The target is a VOC family protein from Weeksellaceae.

Target sequence: MITDIIAKLPMRQKGLTLNFYKKLGFTVFGNEFDNYLMLQRDNLQLHFFEFKNLVPDENYGQIYIRTTSIEDLFNTFIENKVAIHPNGHLAEKIWGQKEFSILDPDSNLITFGETLN

Starting binder sequence: GEVVAEVTVDLDEGELEIESSDDMLKEEMEEQFEILLDYHRENGQSYKELKRNVHFIVKTLRGHFPQYDYKAIVREDEDGNLYVDLVVREIN

Predicted structure:
């Protein structure tokens, strides 16, 4: 029985990553490490490993986060001053999802989606 | 690899041309570059700002269509007019 799958994304500076994801409602959990960050929200985990020499333009890191209330989530992010690029703004996609997207400080792509009915 | 799509954008004339053999990619590119054009019409853009916005578009296209290779060029002519060229290729 498999119990979890957890994404690991690169970060250049732990403090910047932590501050960014706190705005998205993530919190730190577990043991503290200088070169590794473990975040959780809503029974989901997201981890980051230190990569000081990362070139953001070359970062292909990405995750897709499903939600059951994407409009509420989007509005909450706007209220909390999360910067959302016009091209990443909430929209219905031809592949049957309603989505919005953001880039974190290291240009990891984070897409939130909900299945259209 | 073989060319799958070509996009040409004239920001200041508001013109968008897309040729694509992938219909889903074509529709997403139309949406993304129309948003870029609307932004430019409402706000204007510098060359540097346009490069950042095109970078965001390419990352999101690659996120949804990771099977392709993307090459985007942002150009400014001697009169300050801004253009984008995007070529999308199969990885092979």
């Amino acid at each position: 029985m498999i119990t979890d799958i957890i994404a690991k994304l690169p970060m250049r500076q732990k403090g910047l990553t932590l501050n960014f994801y706190k705005k998205l409602g993530f919190t730190v959990f577990g043991n503290e490490f200088d070169n590794y960050l473990m975040l959780q929200r809503d029974n989901l985990q997201l981890h980051f490993f230190e990569f000081k020499n990362l070139v953001p333009d070359e970062n292909y890191g990405q995750i897709y986060i499903r939600t059951t209330s994407i409009e509420d989530l989007f509005n909450t992010f706007i209220e909390n001053k999360v910067a959302i690029h016009p091209n990443g703004h909430l929209a219905e996609k031809i592949w049957g999802q309603k989505e919005f997207s953001i880039l974190d400080p290291d240009s990891n792509l984070i897409t939130f989606g909900e299945t259209l009915n | 690899g073989e060319v799958v799509a070509e996009v040409t954008v004239d920001l200041d004339e508001g013109e968008l041309e897309i040729e694509s053999s992938d219909d889903m990619l074509k529709e997403e590119m139309e949406e993304q570059f129309e948003i870029l054009l609307d932004y430019h019409r409402e706000n204007g853009q510098s060359y540097k700002e346009l490069k950042r916005n095109v970078h965001f578009i390419v990352k999101t296209l690659r996120g949804h269509f990771p099977q392709y290779d993307y090459k985007a060029i942002v150009r400014e002519d001697e009169d300050g007019n801004l253009y984008v060229d995007l070529v999308v290729r199969e990885i092979n």

All structures and binding outcomes here are predictions from a computed model of the interface, not measurements.

## Design 1

Can a binder carrying p.Leu36Tyr, p.Lys59Asp and p.Arg62Met out-bind the parent sequence?

Prediction: No, it falls far short, and cannot be placed reliably on the target. In the parent's second helix, Lys59 hydrogen-bonds to the backbone of target Asn59 and Ser107, and Arg62 rests on target Tyr60. Leu36, in the first helix, only grazes target Asn87. Reversing the charge at 59 may be costly, but the mutations' effects cannot be separated.

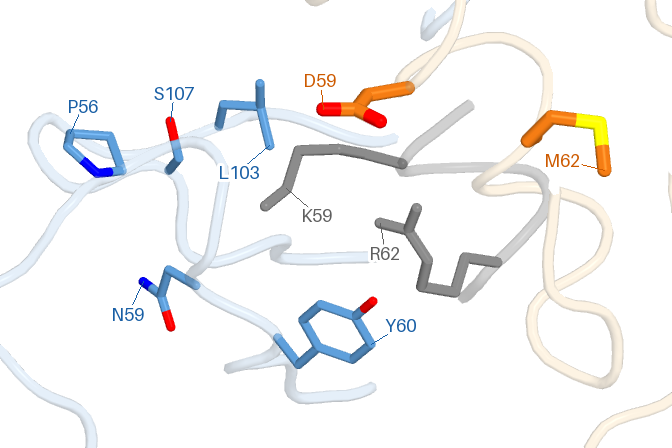
The p.Lys59Asp and p.Arg62Met mutations are overlaid on the parent's pose near target Asn59, Tyr60 and Ser107, with old side chains gray, new ones orange and target residues blue. Dashes in these pictures mark polar contacts in a single prediction; the description keeps to bonds found in a majority of the models.

## Design 2

Would p.Glu28Met tighten or loosen the grip on the target?

Prediction: Loosen it. Glu28, in the first helix, lies against target Lys93 and Trp95 and forms a salt bridge with the lysine. Methionine keeps only the tryptophan contact, so the lost charge pair is the likely cost.

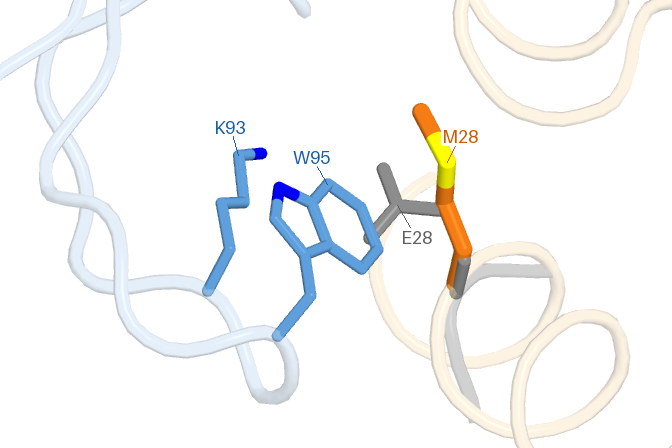
The p.Glu28Met mutation is shown with target Lys93 and Trp95.

## Design 3

Is p.Arg62Met on its own beneficial, detrimental or neutral?

Prediction: Strongly detrimental. Methionine still sits against target Tyr60, though elsewhere binder Met24 leaves target Trp95 and binder Lys59 stops packing against target Ser107. Arginine's flat, charged tip may suit the aromatic ring better, but the contacts do not fully explain so large a drop.

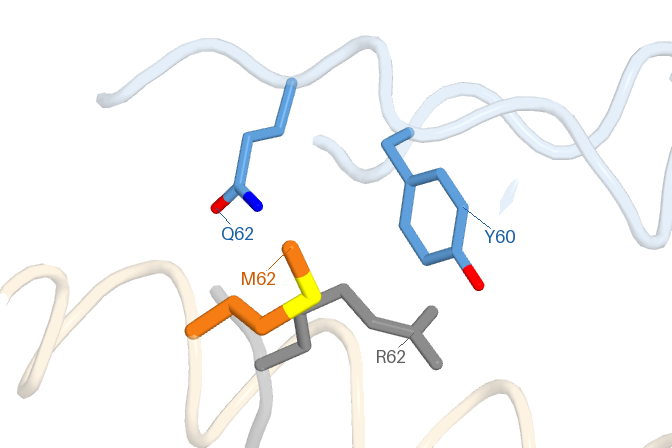
The p.Arg62Met mutation is shown with target Tyr60 and Gln62.

## Design 4

What is the net effect on binding of combining p.Glu28Tyr, p.Lys59Gln and p.Arg62Lys?

Prediction: A large net loss. Tyr28 touches target Trp95 but cannot form the salt bridge to target Lys93, and binder Glu31 loses its bridge too. Gln59 gives up target Asn59 and Leu103 for Tyr60, Gln62 and Leu109, while binder Lys62 stays on Tyr60. The lost charge pairs probably contribute, though no mutation is isolated.

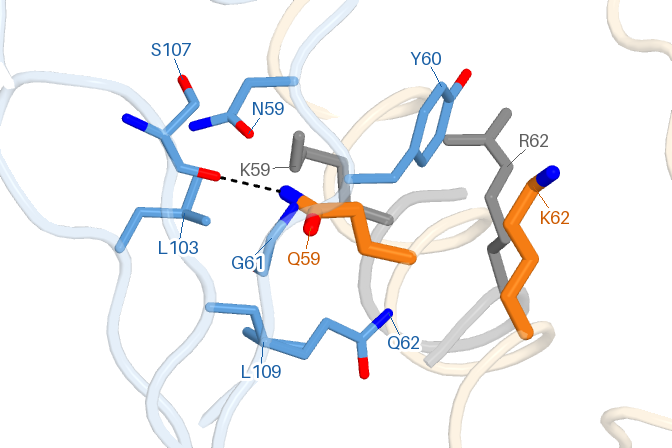
The p.Lys59Gln and p.Arg62Lys mutations are shown with target Asn59, Tyr60, Gln62, Ser107 and Leu109.

## Design 5

Can the variant with p.Arg52Tyr, p.Lys59Met and p.His64Arg bind better than the parent sequence?

Prediction: No, it does far worse, with no dependable bound structure. All these sites are in the second helix, where the parent's Arg52 has no stable contact and His64 leans on target Trp95. Methionine lacks the amino group that lets Lys59 bond to the target backbone, one possible cause.

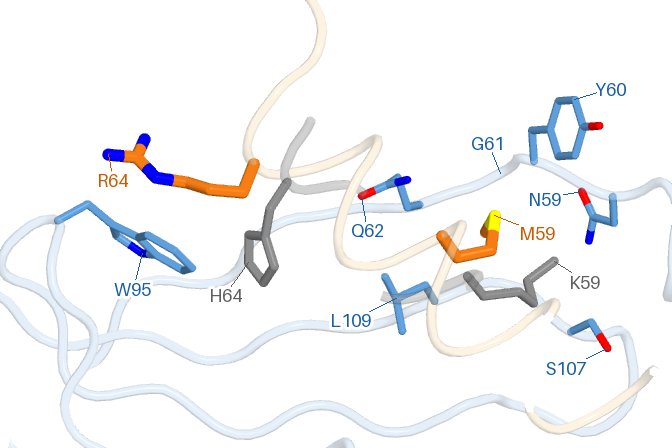
The p.Lys59Met and p.His64Arg mutations are shown with target Asn59, Trp95 and Ser107.

## Design 6

Would p.Glu28Asn strengthen or weaken the hold on the target?

Prediction: Weaken it greatly, leaving the binding position uncertain. Asparagine is shorter than glutamate and uncharged, so it probably forfeits both the salt bridge with target Lys93 and the reach to target Trp95.

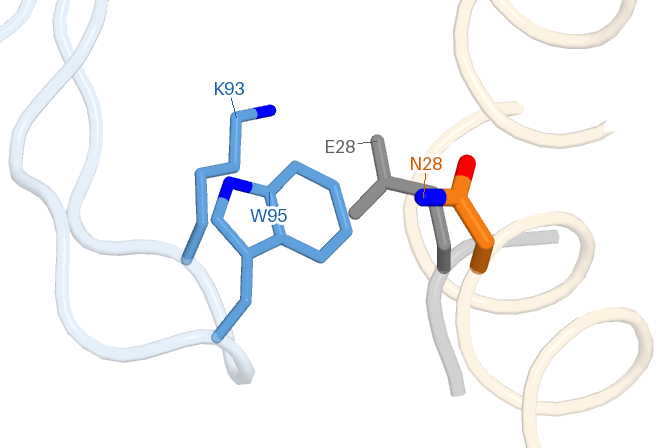
The p.Glu28Asn mutation is shown with target Lys93 and Trp95.

## Design 7

Which label fits p.Glu31Gln: beneficial, detrimental or neutral?

Prediction: Roughly neutral, so the parent sequence stays. In the first helix, Glu31's salt bridge to target Lys93 gives way to hydrogen bonds with that lysine and the backbone of target Glu92. Charge seems dispensable here, perhaps because binder Glu28 already pairs with Lys93.

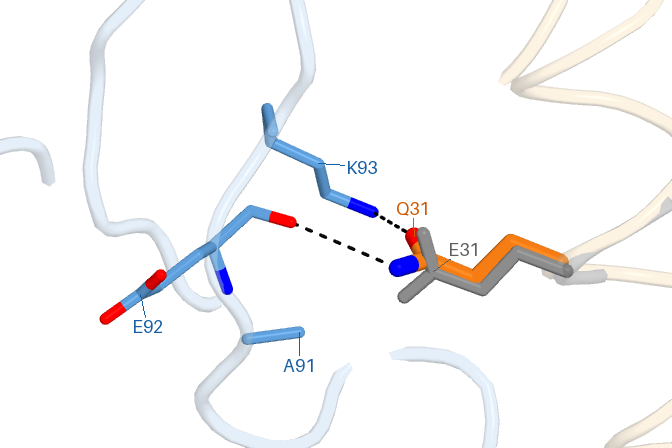
The p.Glu31Gln mutation is shown with target Ala91, Glu92 and Lys93.

## Design 8

What does p.Lys59Ile do to binding overall?

Prediction: It brings a large net loss. Isoleucine packs against target Tyr60 and Leu109, and its backbone bonds to target Gln62. Gone are lysine's hydrogen bonds to the backbone of target Asn59 and Ser107, and its packing against Leu103 and Ser107. Hydrophobic contact apparently cannot replace a long, charged hydrogen-bond donor.

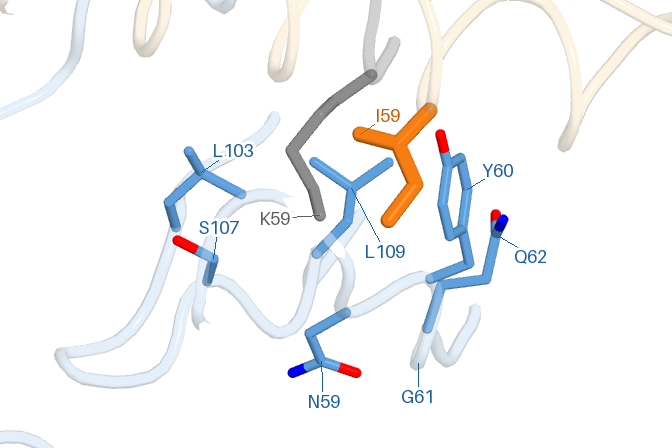
The p.Lys59Ile mutation is shown with target Asn59, Tyr60, Leu103, Ser107 and Leu109.

## Design 9

Can the variant with p.Met24Ile, p.Glu27Lys and p.Glu31Tyr out-bind the parent sequence?

Prediction: Yes, it can, and it becomes the parent sequence. In the first helix, Ile24 and Lys27 keep their predecessors' contact with target Ile94, although position 24 loses target Trp95. Tyr31 gives up the salt bridge and only brushes target Asn87, His89, Ala91 and Lys93. The contacts do not explain the gain, and no single mutation can be credited.

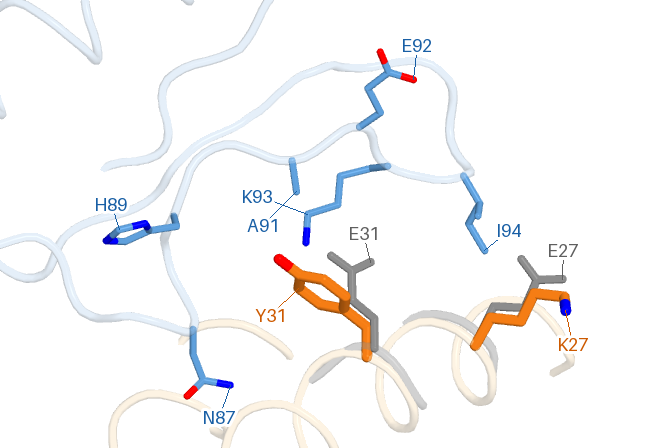
The p.Glu31Tyr and p.Glu27Lys mutations are shown with target His89, Ala91, Lys93 and Ile94.

## Design 10

Would p.His55Arg tighten or loosen the grip?

Prediction: Neither, likely, and it is not carried forward. His55, in the second helix, packs against target Asp57 and hydrogen-bonds to it. Arginine keeps the packing and forms a salt bridge instead, apparently an even trade.

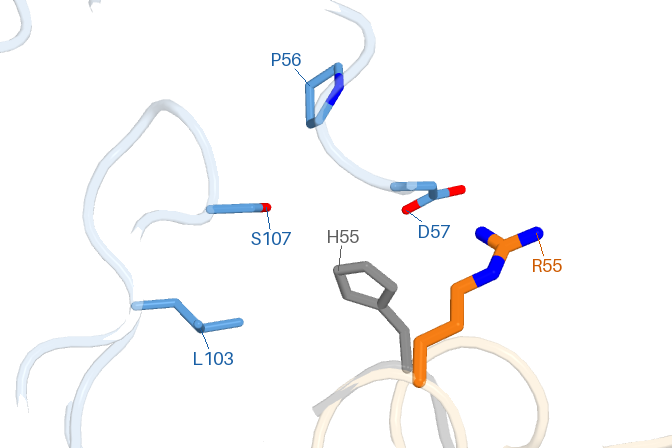
The p.His55Arg mutation is shown with target Pro56 and Asp57.

## Design 11

Taken together, are p.Glu28Gln, p.Phe56His and p.Ile57Asn beneficial, detrimental or neutral?

Prediction: Severely detrimental, with no reliable complex emerging. In the parent's second helix, Phe56 nestles against target His85, Asn87, Gly88 and Leu103, and Ile57 also meets Asn87. Making both polar may spoil that packing, while Gln28 removes the charge facing target Lys93. Any of these could be responsible.

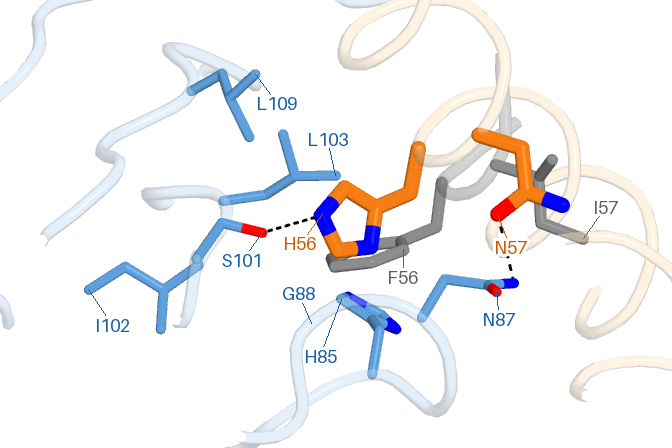
The p.Phe56His and p.Ile57Asn mutations are shown with target His85, Asn87, Gly88 and Leu103.

## Design 12

What is the net effect on binding of p.His64Arg alone?

Prediction: A net gain, and this becomes the parent sequence. Like histidine, arginine lies against target Trp95. Binder Gly63 gains a backbone hydrogen bond to target Gln62, while binder Phe65 leaves Trp95. A cation against the tryptophan ring may account for the gain. Design 5 also carried this mutation, which suggests its loss came from the other changes.

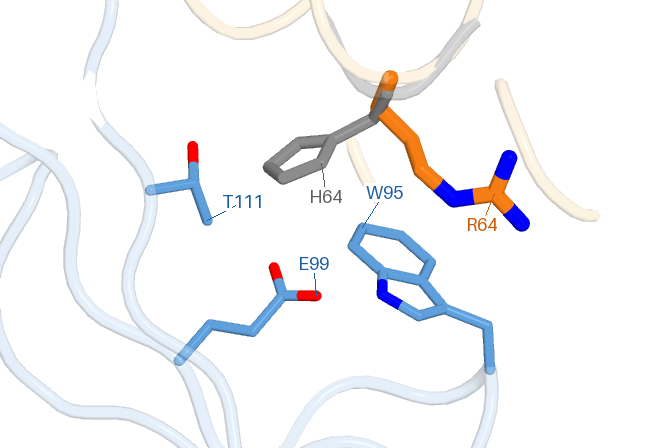
The p.His64Arg mutation is shown with target Trp95, Glu99 and Thr111.

## Design 13

Can the variant with p.Tyr31Met, p.Tyr39Val and p.Gly63Lys outdo the parent sequence?

Prediction: No, it falls far short, and its placement is uncertain. The parent's first-helix tyrosines touch the target only lightly, Tyr31 near His89, Ala91 and Lys93, and Tyr39 at Pro86. Gly63, in the second helix, bonds through its backbone to target Gln62. Lysine might crowd that spot, but its effect is not isolated.

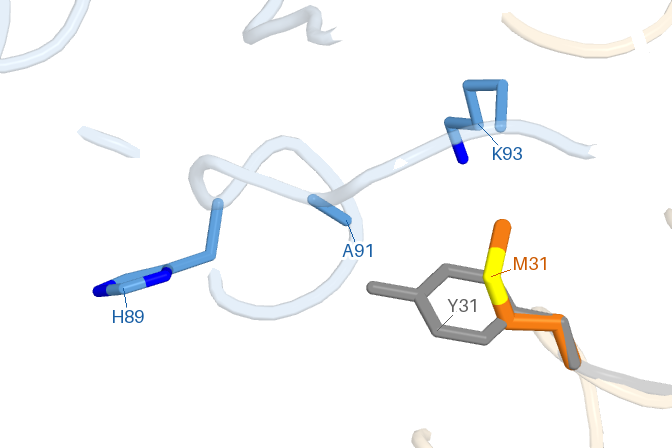
The p.Tyr31Met mutation is overlaid on the parent's pose near target His89, Ala91 and Lys93.

## Design 14

Would p.Lys26Glu, p.Lys59Gln and p.Arg62Lys together tighten or loosen the grip?

Prediction: Loosen it sharply. Position 26, in the first helix, makes no lasting contact before or after. Gln59 again leaves target Asn59 and Leu103, Lys62 stays on target Tyr60, and binder Gly63 loses its bond to target Gln62. Design 4 shares the mutations at 59 and 62, pointing to that pair without separating them.

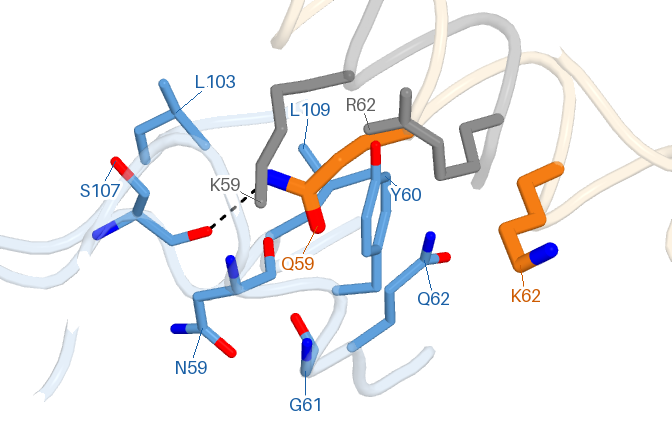
The p.Lys59Gln and p.Arg62Lys mutations are shown with target Asn59, Tyr60, Gln62, Leu103 and Ser107.

## Design 15

Choose one label for p.Gly63Thr: beneficial, detrimental or neutral.

Prediction: Strongly detrimental. Threonine packs against target Gln62 and hydrogen-bonds to it, but glycine's backbone bond is gone, as is the bond from binder His55 to target Asp57. A side chain here may hinder the helix's close approach, which would also fit design 13.

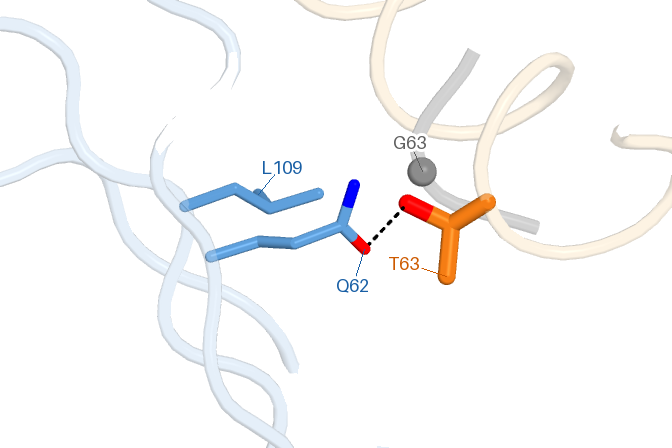
The p.Gly63Thr mutation is shown with target Gln62 and Leu109.

## Design 16

What is the net effect on binding of p.Lys59Ala?

Prediction: A large net loss. Like isoleucine, alanine contacts target Tyr60, Gln62 and Leu109 but cannot bond to the backbone of target Asn59 and Ser107. A new salt bridge from binder Lys51 to target Asp57 does not compensate. Since small and bulky replacements both suffer, lysine's reach and charged tip probably matter most.

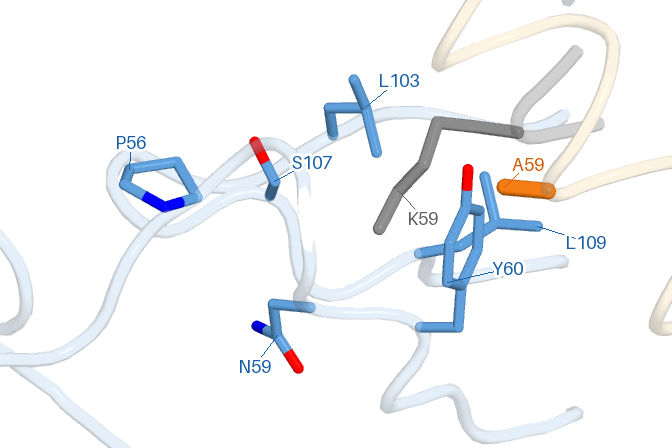
The p.Lys59Ala mutation is shown with target Asn59, Tyr60, Leu103, Ser107 and Leu109.

## What the target wants

The best binder is design 12, which carries p.Met24Ile, p.Glu27Lys, p.Glu31Tyr and p.His64Arg. It has a confidently modelled interface and is predicted to bind better than the starting sequence.

Final binder sequence: GEVVAEVTVDLDEGELEIESSDDILKKEMEYQFEILLDYHRENGQSYKELKRNVHFIVKTLRGRFPQYDYKAIVREDEDGNLYVDLVVREIN

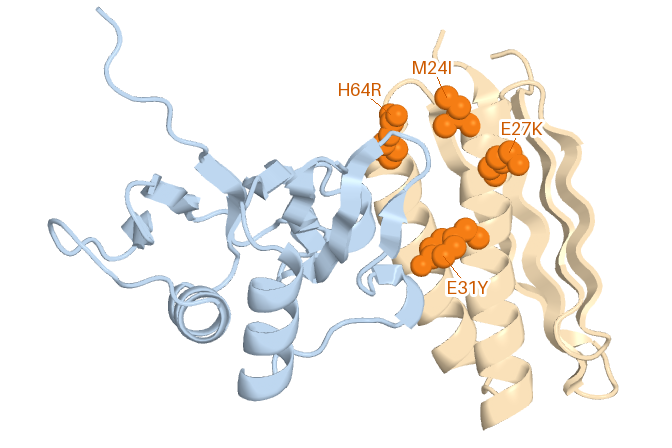
The final complex shows the target in pale blue, the binder in pale orange and the side chains that differ from the start as orange spheres.

In the binder's first helix, the predictions favor glutamate at 28, pairing with target Lys93 beside Trp95. Position 31 needs no charge. Ile24 and Lys27 cover target Ile94, though they were tried only together with Tyr31. Gln32 and Ile35, never varied, meet the target around Pro86 and Asn87.

In the second helix, they favor lysine at 59 for the backbone of target Asn59 and Ser107, arginine at 62 against target Tyr60, glycine at 63 beside target Gln62, and arginine at 64 against target Trp95. Histidine or arginine at 55 serves for target Asp57. Asn53 bonds to target His85, and hydrophobic Phe56 and Ile57 seem worth keeping against target Asn87, although neither was changed alone.

The predictions argue against neutralizing binder Glu28, replacing Lys59 or Arg62, or adding a side chain at 63, even when the change creates new contacts.